Side-chain changes in a nanobody designed against Q9LMT1

The target is the protein with UniProt accession Q9LMT1, or a domain of it.

Target sequence: MLEKESDLTAMEKPNNKHAADSFSSEDLVSPVKKAKKSEEVSGGGEAVAAVGNREAEEDKPSFVSEEKKEFLVEADVAEDKGARHTMEDVWVVLPDASLDFPGTLRCAHFAIYDGHGGRLAAEFAKKHLHLNVLSAGLPRELLDVKVAKKAILEGFRKTDELLLQKSVSGGWQDGATAVCVWILDQKVFVANIGDAKAVLARSSTTNELGNHTEAGNPLKAIVLTREHKAIYPQERSRIQKSGGVISSNGRLQGRLEVSRAFGDRHFKKFGVSATPDIHAFELTERENFMILGCDGLWEVFGPSDAVGFVQKLLKEGLHVSTVSRRLVKEAVKERRCKDNCTAIVIVFKRV

Starting nanobody, numbered sequentially along the chain: QVQLVESGGGLVQAGGSLRLSCAASGFTFSSYAMGWYRQAPGKQRELVAAIYSKGSTRYGDFVKGRFTISRGNAKNTVYLQMNSLSVEDTAVYYCAAEVEVEDSETGFYYTEYYWGQGTQVTVSS

Predicted structure:
Amino acid sequence: MLEKESDLTAMEKPNNKHAADSFSSEDLVSPVKKAKKSEEVSGGGEAVAAVGNREAEEDKPSFVSEEKKEFLVEADVAEDKGARHTMEDVWVVLPDASLDFPGTLRCAHFAIYDGHGGRLAAEFAKKHLHLNVLSAGLPRELLDVKVAKKAILEGFRKTDELLLQKSVSGGWQDGATAVCVWILDQKVFVANIGDAKAVLARSSTTNELGNHTEAGNPLKAIVLTREHKAIYPQERSRIQKSGGVISSNGRLQGRLEVSRAFGDRHFKKFGVSATPDIHAFELTERENFMILGCDGLWEVFGPSDAVGFVQKLLKEGLHVSTVSRRLVKEAVKERRCKDNCTAIVIVFKRV
Amino acid sequence: QVQLVESGGGLVQAGGSLRLSCAASGFTFSSYAMGWYRQAPGKQRELVAAIYSKGSTRYGDFVKGRFTISRGNAKNTVYLQMNSLSVEDTAVYYCAAEVEVEDSETGFYYTEYYWGQGTQVTVSS
């Protein structure tokens, strides 16, 4: 037998590093928002974060090395339908995302899926993506950035493959964009398809050293994701090579603005892809928090504006659950976001 | 190179109106939020109005319906119509844009604020 019969774990998949090359600064645009609703409990695979202490036992000789720097990940979500009748946003908050894949590496997972044409694709992605990423070999013992990116890429491919099969049999037309985070030990992986956005709040080392006032310096907003729209050069090229037509309003076949999504089965033959952009970075003292948001949030908040809003509330001592609720309330009630609005705030606290 | 050039300021009597314009170049104008800020002598710069790429608007509390922000994407220009002006509106008015710029070394996008040189608005009693 030349092929393994199991499709679950250790699956050999096509070597594909091309998703990491899809970044382009020339095509920056504001996000387009979609409605979303939370249906599932955030703690469905609720994590007990007991794994975080193992490093202290093995890597801390009492007389030789400085203390290993550790931090806690605290996160929460808030959502609002806005002015829509339906909620098509779906989210995942798993501070311990090990599930049935135990290991010594910390594993946390956070995601927002912004459904369009219904919530079925977003719900499917919530149920399957993380499991498919784990099954594809997301590292649980020894961190390897290339292996992790490969597992995430395969997880997206497999999730979309299964969703499309279900869409044919079920008559689904639904699609969903995604912004996803995995934290493995001290490395953060961000993956996206579509127009949801992840923003990192990062301090400057120089500002901390050069200022003796009691006031803290503003955090810098770093956008970790790039939107995928049919009008962007790389996306446009793929669509046109597949026979897709981008109309004067910038939509594929006159209908679909995003160029990457789960589902959307009728558009896959025209180059709509579920292949994510994937970024990774190391957590240090400088990374304070992240904000994940659907396009509804970013329609009424610029990245720096959102970081400043969250920073102010955290400095007042508010818990992340209150911070996330106030962020969404500001977007919907004060700034009059009319679409579904969902935000996840992920705080990195040093211990 | 991002450039923001304000015009339309000047001297006006209380109760009067002015229309400010800001011509933008060096970036994809229709993709980004634009704003107007103001700074009176001895005071901090404060938001007057913002307009997002899809047309959503936001105003500072002091505006109280007197000002309207708009954008002409074909002309790469953002406008501020100011009505019912009072002496407290006397300030330098600045056009602003928050633009996302890729860091070629990391592939992340840093946000950069760009400001115009400002245009003086003076309201006489």

Nothing here is measured in a laboratory: the structures are predicted, and each outcome is a computational judgement of the predicted interface.

1. The first variant makes two changes in the nanobody's CDR1 loop, Phe27Ser and Ser31Asp, and computed binding goes up sharply. One removes an aromatic ring and the other adds a negative charge, but neither position holds a consistent contact with the target before or after. The benefit therefore seems indirect. The nanobody shifts so that its Tyr32 rests against target Pro303, while its Asp103 and Glu105 form salt bridges with target Lys220 and Arg202, respectively. In exchange, binder Glu100 loses its salt bridge to target Lys197, and binder Tyr109 stops packing against target Arg226. Neither change can be credited alone, and both pass into the current lead.

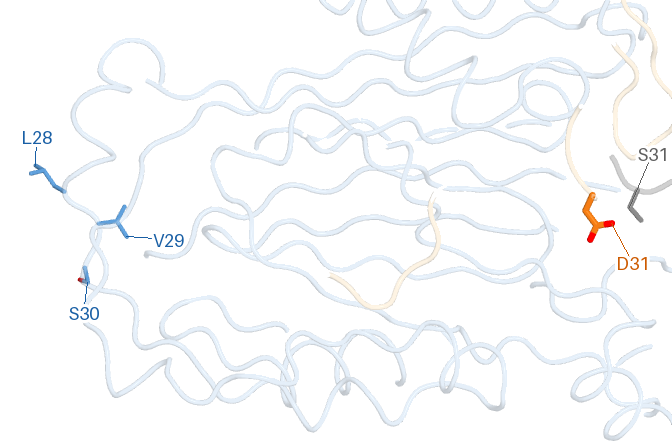
Ser31Asp near target Leu28, Val29 and Ser30, with the old side chain in gray, the new one in orange and target residues in blue. The close-ups each come from a single predicted structure, whose polar contacts are dashed; the text counts only contacts that most of the models share.

2. Tyr52Lys in CDR2 is combined with Glu98Phe and Phe108Gln in CDR3. The modelled interaction gets much weaker. In the current lead, Tyr52 lies against target Glu299, Val300 and Phe301 and hydrogen-bonds to the Val300 backbone. Binder Glu98 hydrogen-bonds to target Ser304, and binder Phe108 covers target Ile222, Leu224 and His279. The variant cannot be placed reliably, so its contacts are unknown. Replacing two packing rings with flexible polar chains could explain the loss, as could replacing a hydrogen-bonding carboxylate with a nonpolar ring. All three changes are dropped.

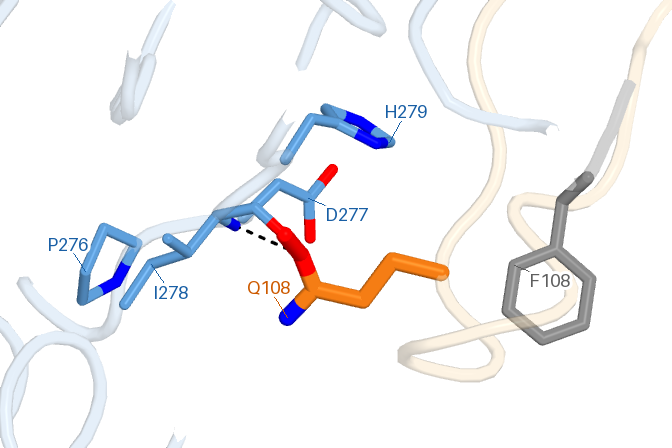
Phe108Gln with target Pro276, Asp277, Ile278 and His279, the old binder laid onto the new pose.

3. With the single CDR3 change Tyr110Gln, computed binding goes down steeply. The tyrosine sits against target Lys220 and Ile222, whereas the glutamine variant has no dependable predicted placement. A ring offers a broad face to isoleucine and to the hydrocarbon stem of lysine, and the narrower, more polar glutamine probably cannot replace that surface. The current lead keeps Tyr110.

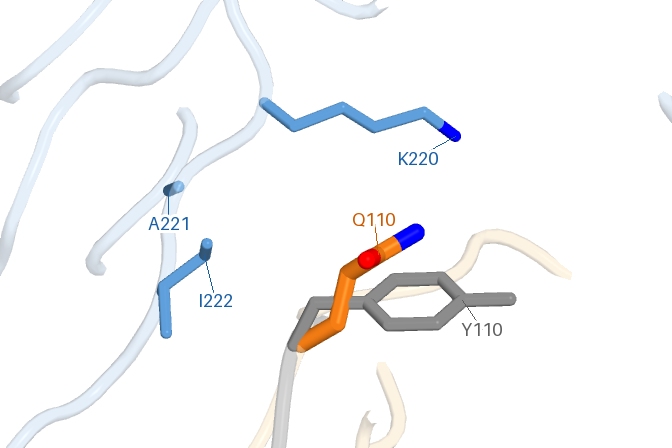
Tyr110Gln beside target Lys220, Ala221 and Ile222, with the old binder superimposed on the new pose.

4. Asp31Ser restores the original CDR1 serine while Ser104Asp adds an acid to CDR3, and the modelled interaction probably gets weaker. Neither position engages the target steadily in either form. The nanobody moves somewhat, but the contacts do not explain the apparent decline, and the current lead stands.

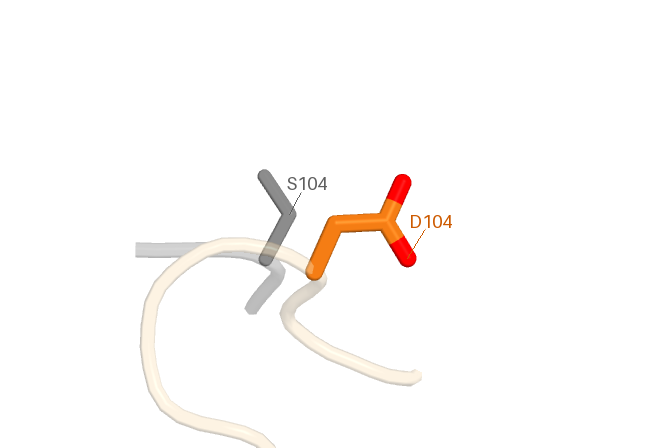
Ser104Asp, with the old binder laid onto the new pose and no target residue near enough to draw.

5. This variant carries Thr28Ile and Asp31Ser in CDR1, with Val101Thr and Ser104Glu in CDR3. Computed binding goes up. The nanobody sits differently, although none of the four positions has a lasting target contact before or after. An effect on loop shape is plausible, but it cannot be assigned to any one change. The result does show that Asp31 is dispensable in this setting. All four changes enter the current lead.

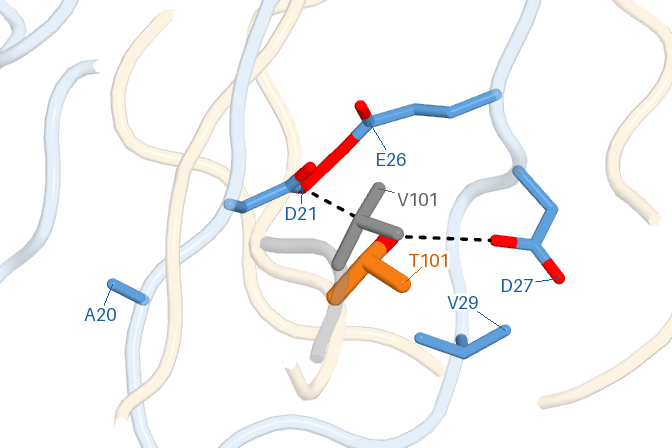
Val101Thr with target Ala20, Asp21, Glu26, Asp27 and Val29, the old binder overlaid on the new pose.

6. Thr106Gln, alone in CDR3, makes the modelled interaction weaker. The threonine only grazes target Asn16, Arg202 and Ile222. In a different binding arrangement, the longer glutamine lies against target Met1 and Val41, hydrogen-bonding to their backbones and to Ser42. These new partners belong to the target's polar N-terminal region, whose sequence suggests flexibility, so the bonds may not repay the cost of holding it in place. Thr106 stays.

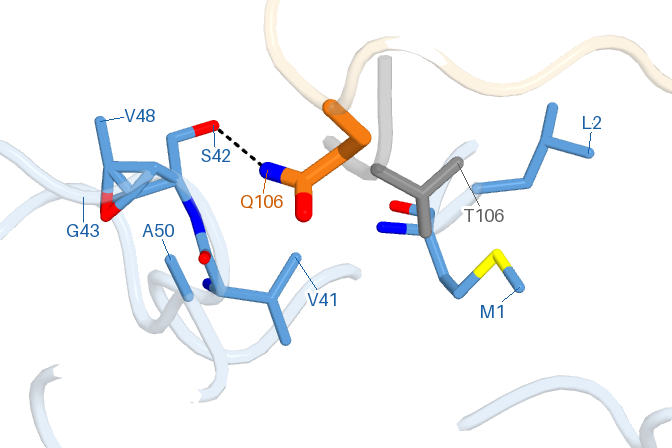
Thr106Gln among target Met1, Leu2, Val41, Ser42 and Gly43, with the old binder laid onto the new pose.

7. At the neighbouring CDR3 position, Gly107Asn leaves computed binding about level. Glycine makes only glancing contact with target Asn16, while asparagine, in a different pose, touches target Ser22 and hydrogen-bonds to it. An exposed hydrogen bond largely replaces one with water, which may be why this one brings no clear benefit. The change is not carried forward.

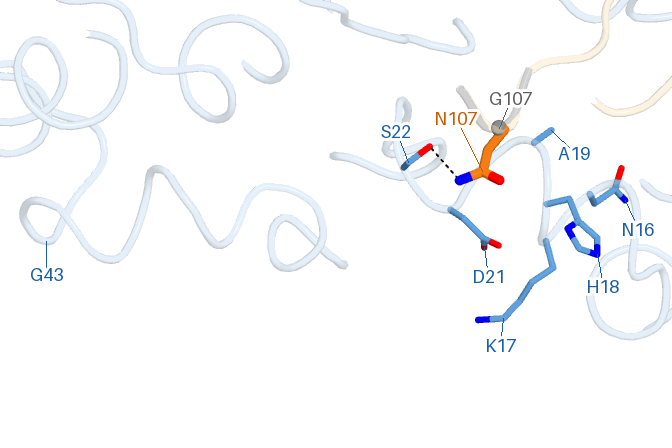
Gly107Asn near target residues including Asn16, His18, Asp21 and Ser22.

8. When Tyr52Lys in CDR2 accompanies Glu100Val, Thr101Arg and Gly107Gln in CDR3, the modelled interaction gets far weaker. No trustworthy pose emerges. The variant gives up the ring that lies against target Glu299 to Phe301, and valine cannot reproduce the salt bridge from binder Glu100 to target Arg226. Binder positions 101 and 107 have little or no contact to lose. The added positive charge may also suit this lysine- and arginine-rich site poorly. Both variants containing Tyr52Lys fare badly, but neither isolates it. The current lead is unchanged.

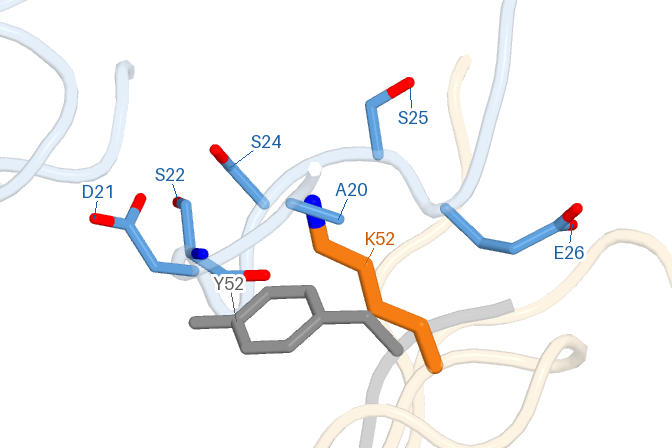
Tyr52Lys with target Ala20 to Ser22 and Ser24 to Glu26, the old binder superimposed on the new pose.

9. Glu104Ser and Thr106Met are paired in CDR3, and computed binding goes down. The nanobody takes another pose, in which Ser104 meets target Met1, where the glutamate has no regular partner. Methionine replaces the threonine's light contacts with packing against target Leu200, Arg202 and Phe281. That looks chemically reasonable, but the larger side chain may displace the loop, or the lost negative charge may matter. The pair cannot separate these possibilities, and both changes are discarded.

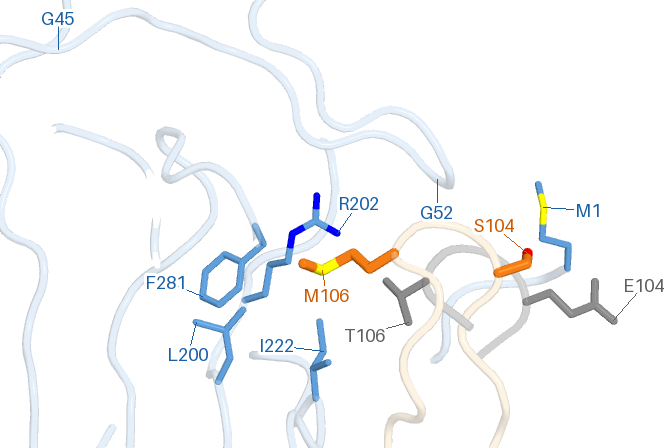
Thr106Met and Glu104Ser with target residues including Met1, Leu200, Arg202, Ile222 and Phe281.

10. Four CDR3 changes come together: Glu102Ile, Thr106Leu, Tyr110Ser and Tyr113Ser. Computed binding goes down by a wide margin. In the rearranged complex, Ile102 gains backbone hydrogen bonds with target Ser25 to Asp27, and Leu106 nestles against target Phe23, Arg202 and Ile222. Binder Ser110 still touches target Lys220 and hydrogen-bonds to Glu26, but lacks the tyrosine's contact with Ile222. Binder Ser113 only brushes target Ser304, against which the tyrosine rests. Lost aromatic packing is a likely contributor, in agreement with variant 3, though the effects are mixed together. None of the four is kept.

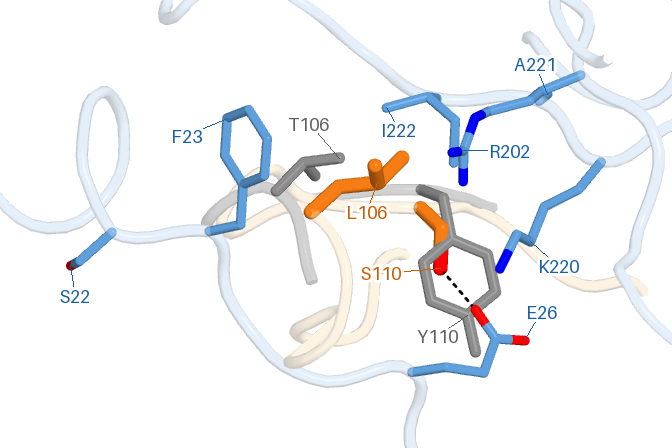
Thr106Leu and Tyr110Ser with target residues including Phe23, Glu26, Arg202, Lys220 and Ile222.

11. Phe29Ser in CDR1, Gly60Ala and Phe62Ser in the framework, and Tyr114His in CDR3 together make the modelled interaction slightly stronger. Binder Phe29 has only a faint contact with target Leu28, which the serine does not keep, and the other positions have no persistent partner in either form. The pose adjusts, and binder Ser56 loses a hydrogen bond to the backbone of target Glu299. These contacts do not account for the small gain. The variant becomes the current lead.

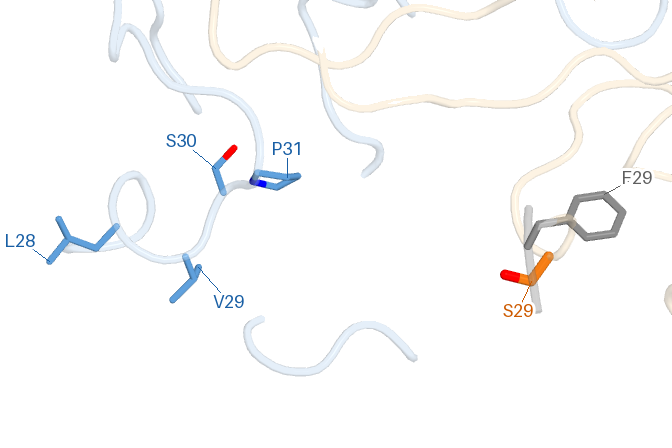
Phe29Ser beside target Leu28, Val29, Ser30 and Pro31.

12. Gly107Asn returns in CDR3, now with the reversal His114Tyr, and the modelled interaction gets weaker. Unlike the glycine, which has no steady partner here, Asn107 hydrogen-bonds with target Ala20, Ser22, Phe23 and Ser24. Binder position 114 remains unengaged. As the pose shifts, binder Ser29, Ser30 and Tyr32 pick up contacts with target Lys17, His18 and Lys197, respectively, so the contacts offer no obvious reason for the decline. The neutral result of variant 7 casts some suspicion on His114Tyr, but that comparison uses an earlier lead. Gly107 and His114 are retained.

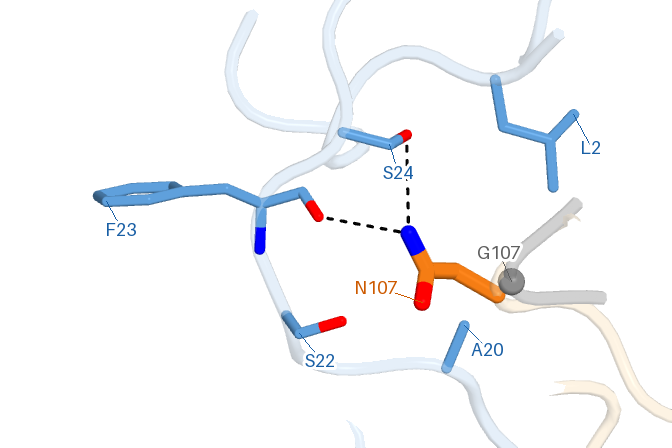
Gly107Asn with target Leu2, Ala20, Ser22, Phe23 and Ser24, the old binder overlaid on the new pose.

13. Phe108Trp enlarges a CDR3 ring, and computed binding is essentially unchanged. Tryptophan preserves the phenylalanine's packing against target Ile222, Leu224 and His279, adds contact with Phe23 and Ser25, and hydrogen-bonds to the latter. The accompanying shift creates some contacts elsewhere but breaks the salt bridges from binder Lys54, Asp103 and Glu105 to target Asp295, Lys220 and Arg202, respectively. The patch appears to accept either ring, with gains and losses perhaps cancelling. The current lead keeps phenylalanine.

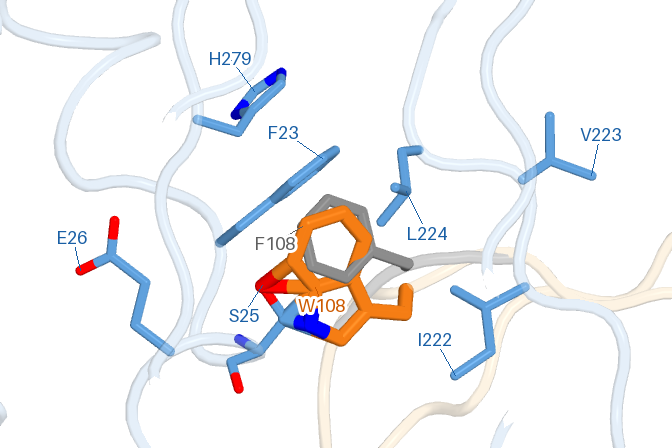
Phe108Trp with target residues including Phe23, Ser25, Ile222, Leu224 and His279.

14. Glu100Tyr and Glu105Tyr exchange two CDR3 acids for aromatic residues. The modelled interaction gets much weaker. In the current lead, Glu100 pairs with target Arg226, and Glu105 with target Arg202 and Arg286. Uncharged tyrosines cannot form these salt bridges: Tyr100 instead lies against target Glu26 and Leu28, and Tyr105 scarcely reaches target Asn53 and Glu57. The nanobody shifts and gains CDR1 contacts, but loses its Lys54 and Asp103 salt bridges and the packing of its Tyr52 against target Glu299. Charge pairing with the arginines probably helps position CDR3, although the share of each glutamate is unknown. Both changes are dropped.

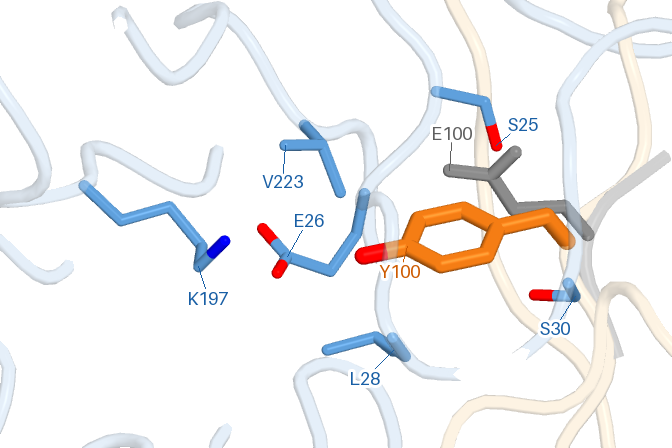
Glu100Tyr with target residues including Glu26, Leu28, Lys197 and Val223, the old binder laid onto the new pose.

The best design overall is variant 11, whose computed binding is far above that of the start. It carries Phe27Ser, Thr28Ile, Phe29Ser, Gly60Ala, Phe62Ser, Val101Thr, Ser104Glu and Tyr114His. Its interface is predicted with confidence, yet none of these residues makes a steady target contact, which suggests that the gains come indirectly.

Final sequence: QVQLVESGGGLVQAGGSLRLSCAASGSISSSYAMGWYRQAPGKQRELVAAIYSKGSTRYADSVKGRFTISRGNAKNTVYLQMNSLSVEDTAVYYCAAEVETEDEETGFYYTEYHWGQGTQVTVSS

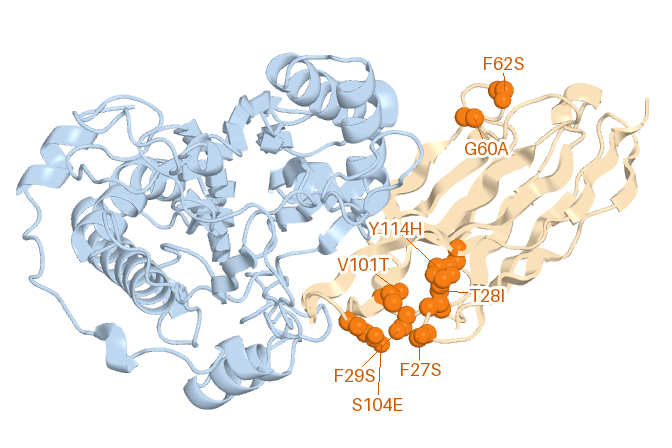
The whole final complex, with the target in pale blue, the binder in pale orange and side chains that differ from the start as orange spheres.

Against this target, the predictions favor a CDR3 that lies along the target strand containing Lys220 to Val223, with the backbones of binder Tyr109 and Thr111 bonded to those of target Val223 and Ala221. Aromatic side chains flank this pairing. Binder Tyr110, against target Lys220 and Ile222, has the clearest support from a single change, and binder position 108 accepts phenylalanine or tryptophan over target Ile222, Leu224 and His279. A second patch, target Glu299 to Ser304, receives the rings of binder Tyr32, Tyr52 and Tyr113 and hydrogen bonding from binder Glu98, although none of these is tested alone.

The predictions also favor acids at binder positions 100, 103 and 105, facing target Arg226, Lys220, and Arg202 with Arg286, while binder Lys54 pairs with target Asp295. They disfavor trading the interface rings for small or flexible polar residues and removing the paired glutamates together. Threonine at binder position 106 fares better than every variant with a larger residue there. Extra contacts with the target's N-terminal region bring no computed gain in these variants, so the predictions favor preserving the aromatic and charged contacts and varying the positions around them.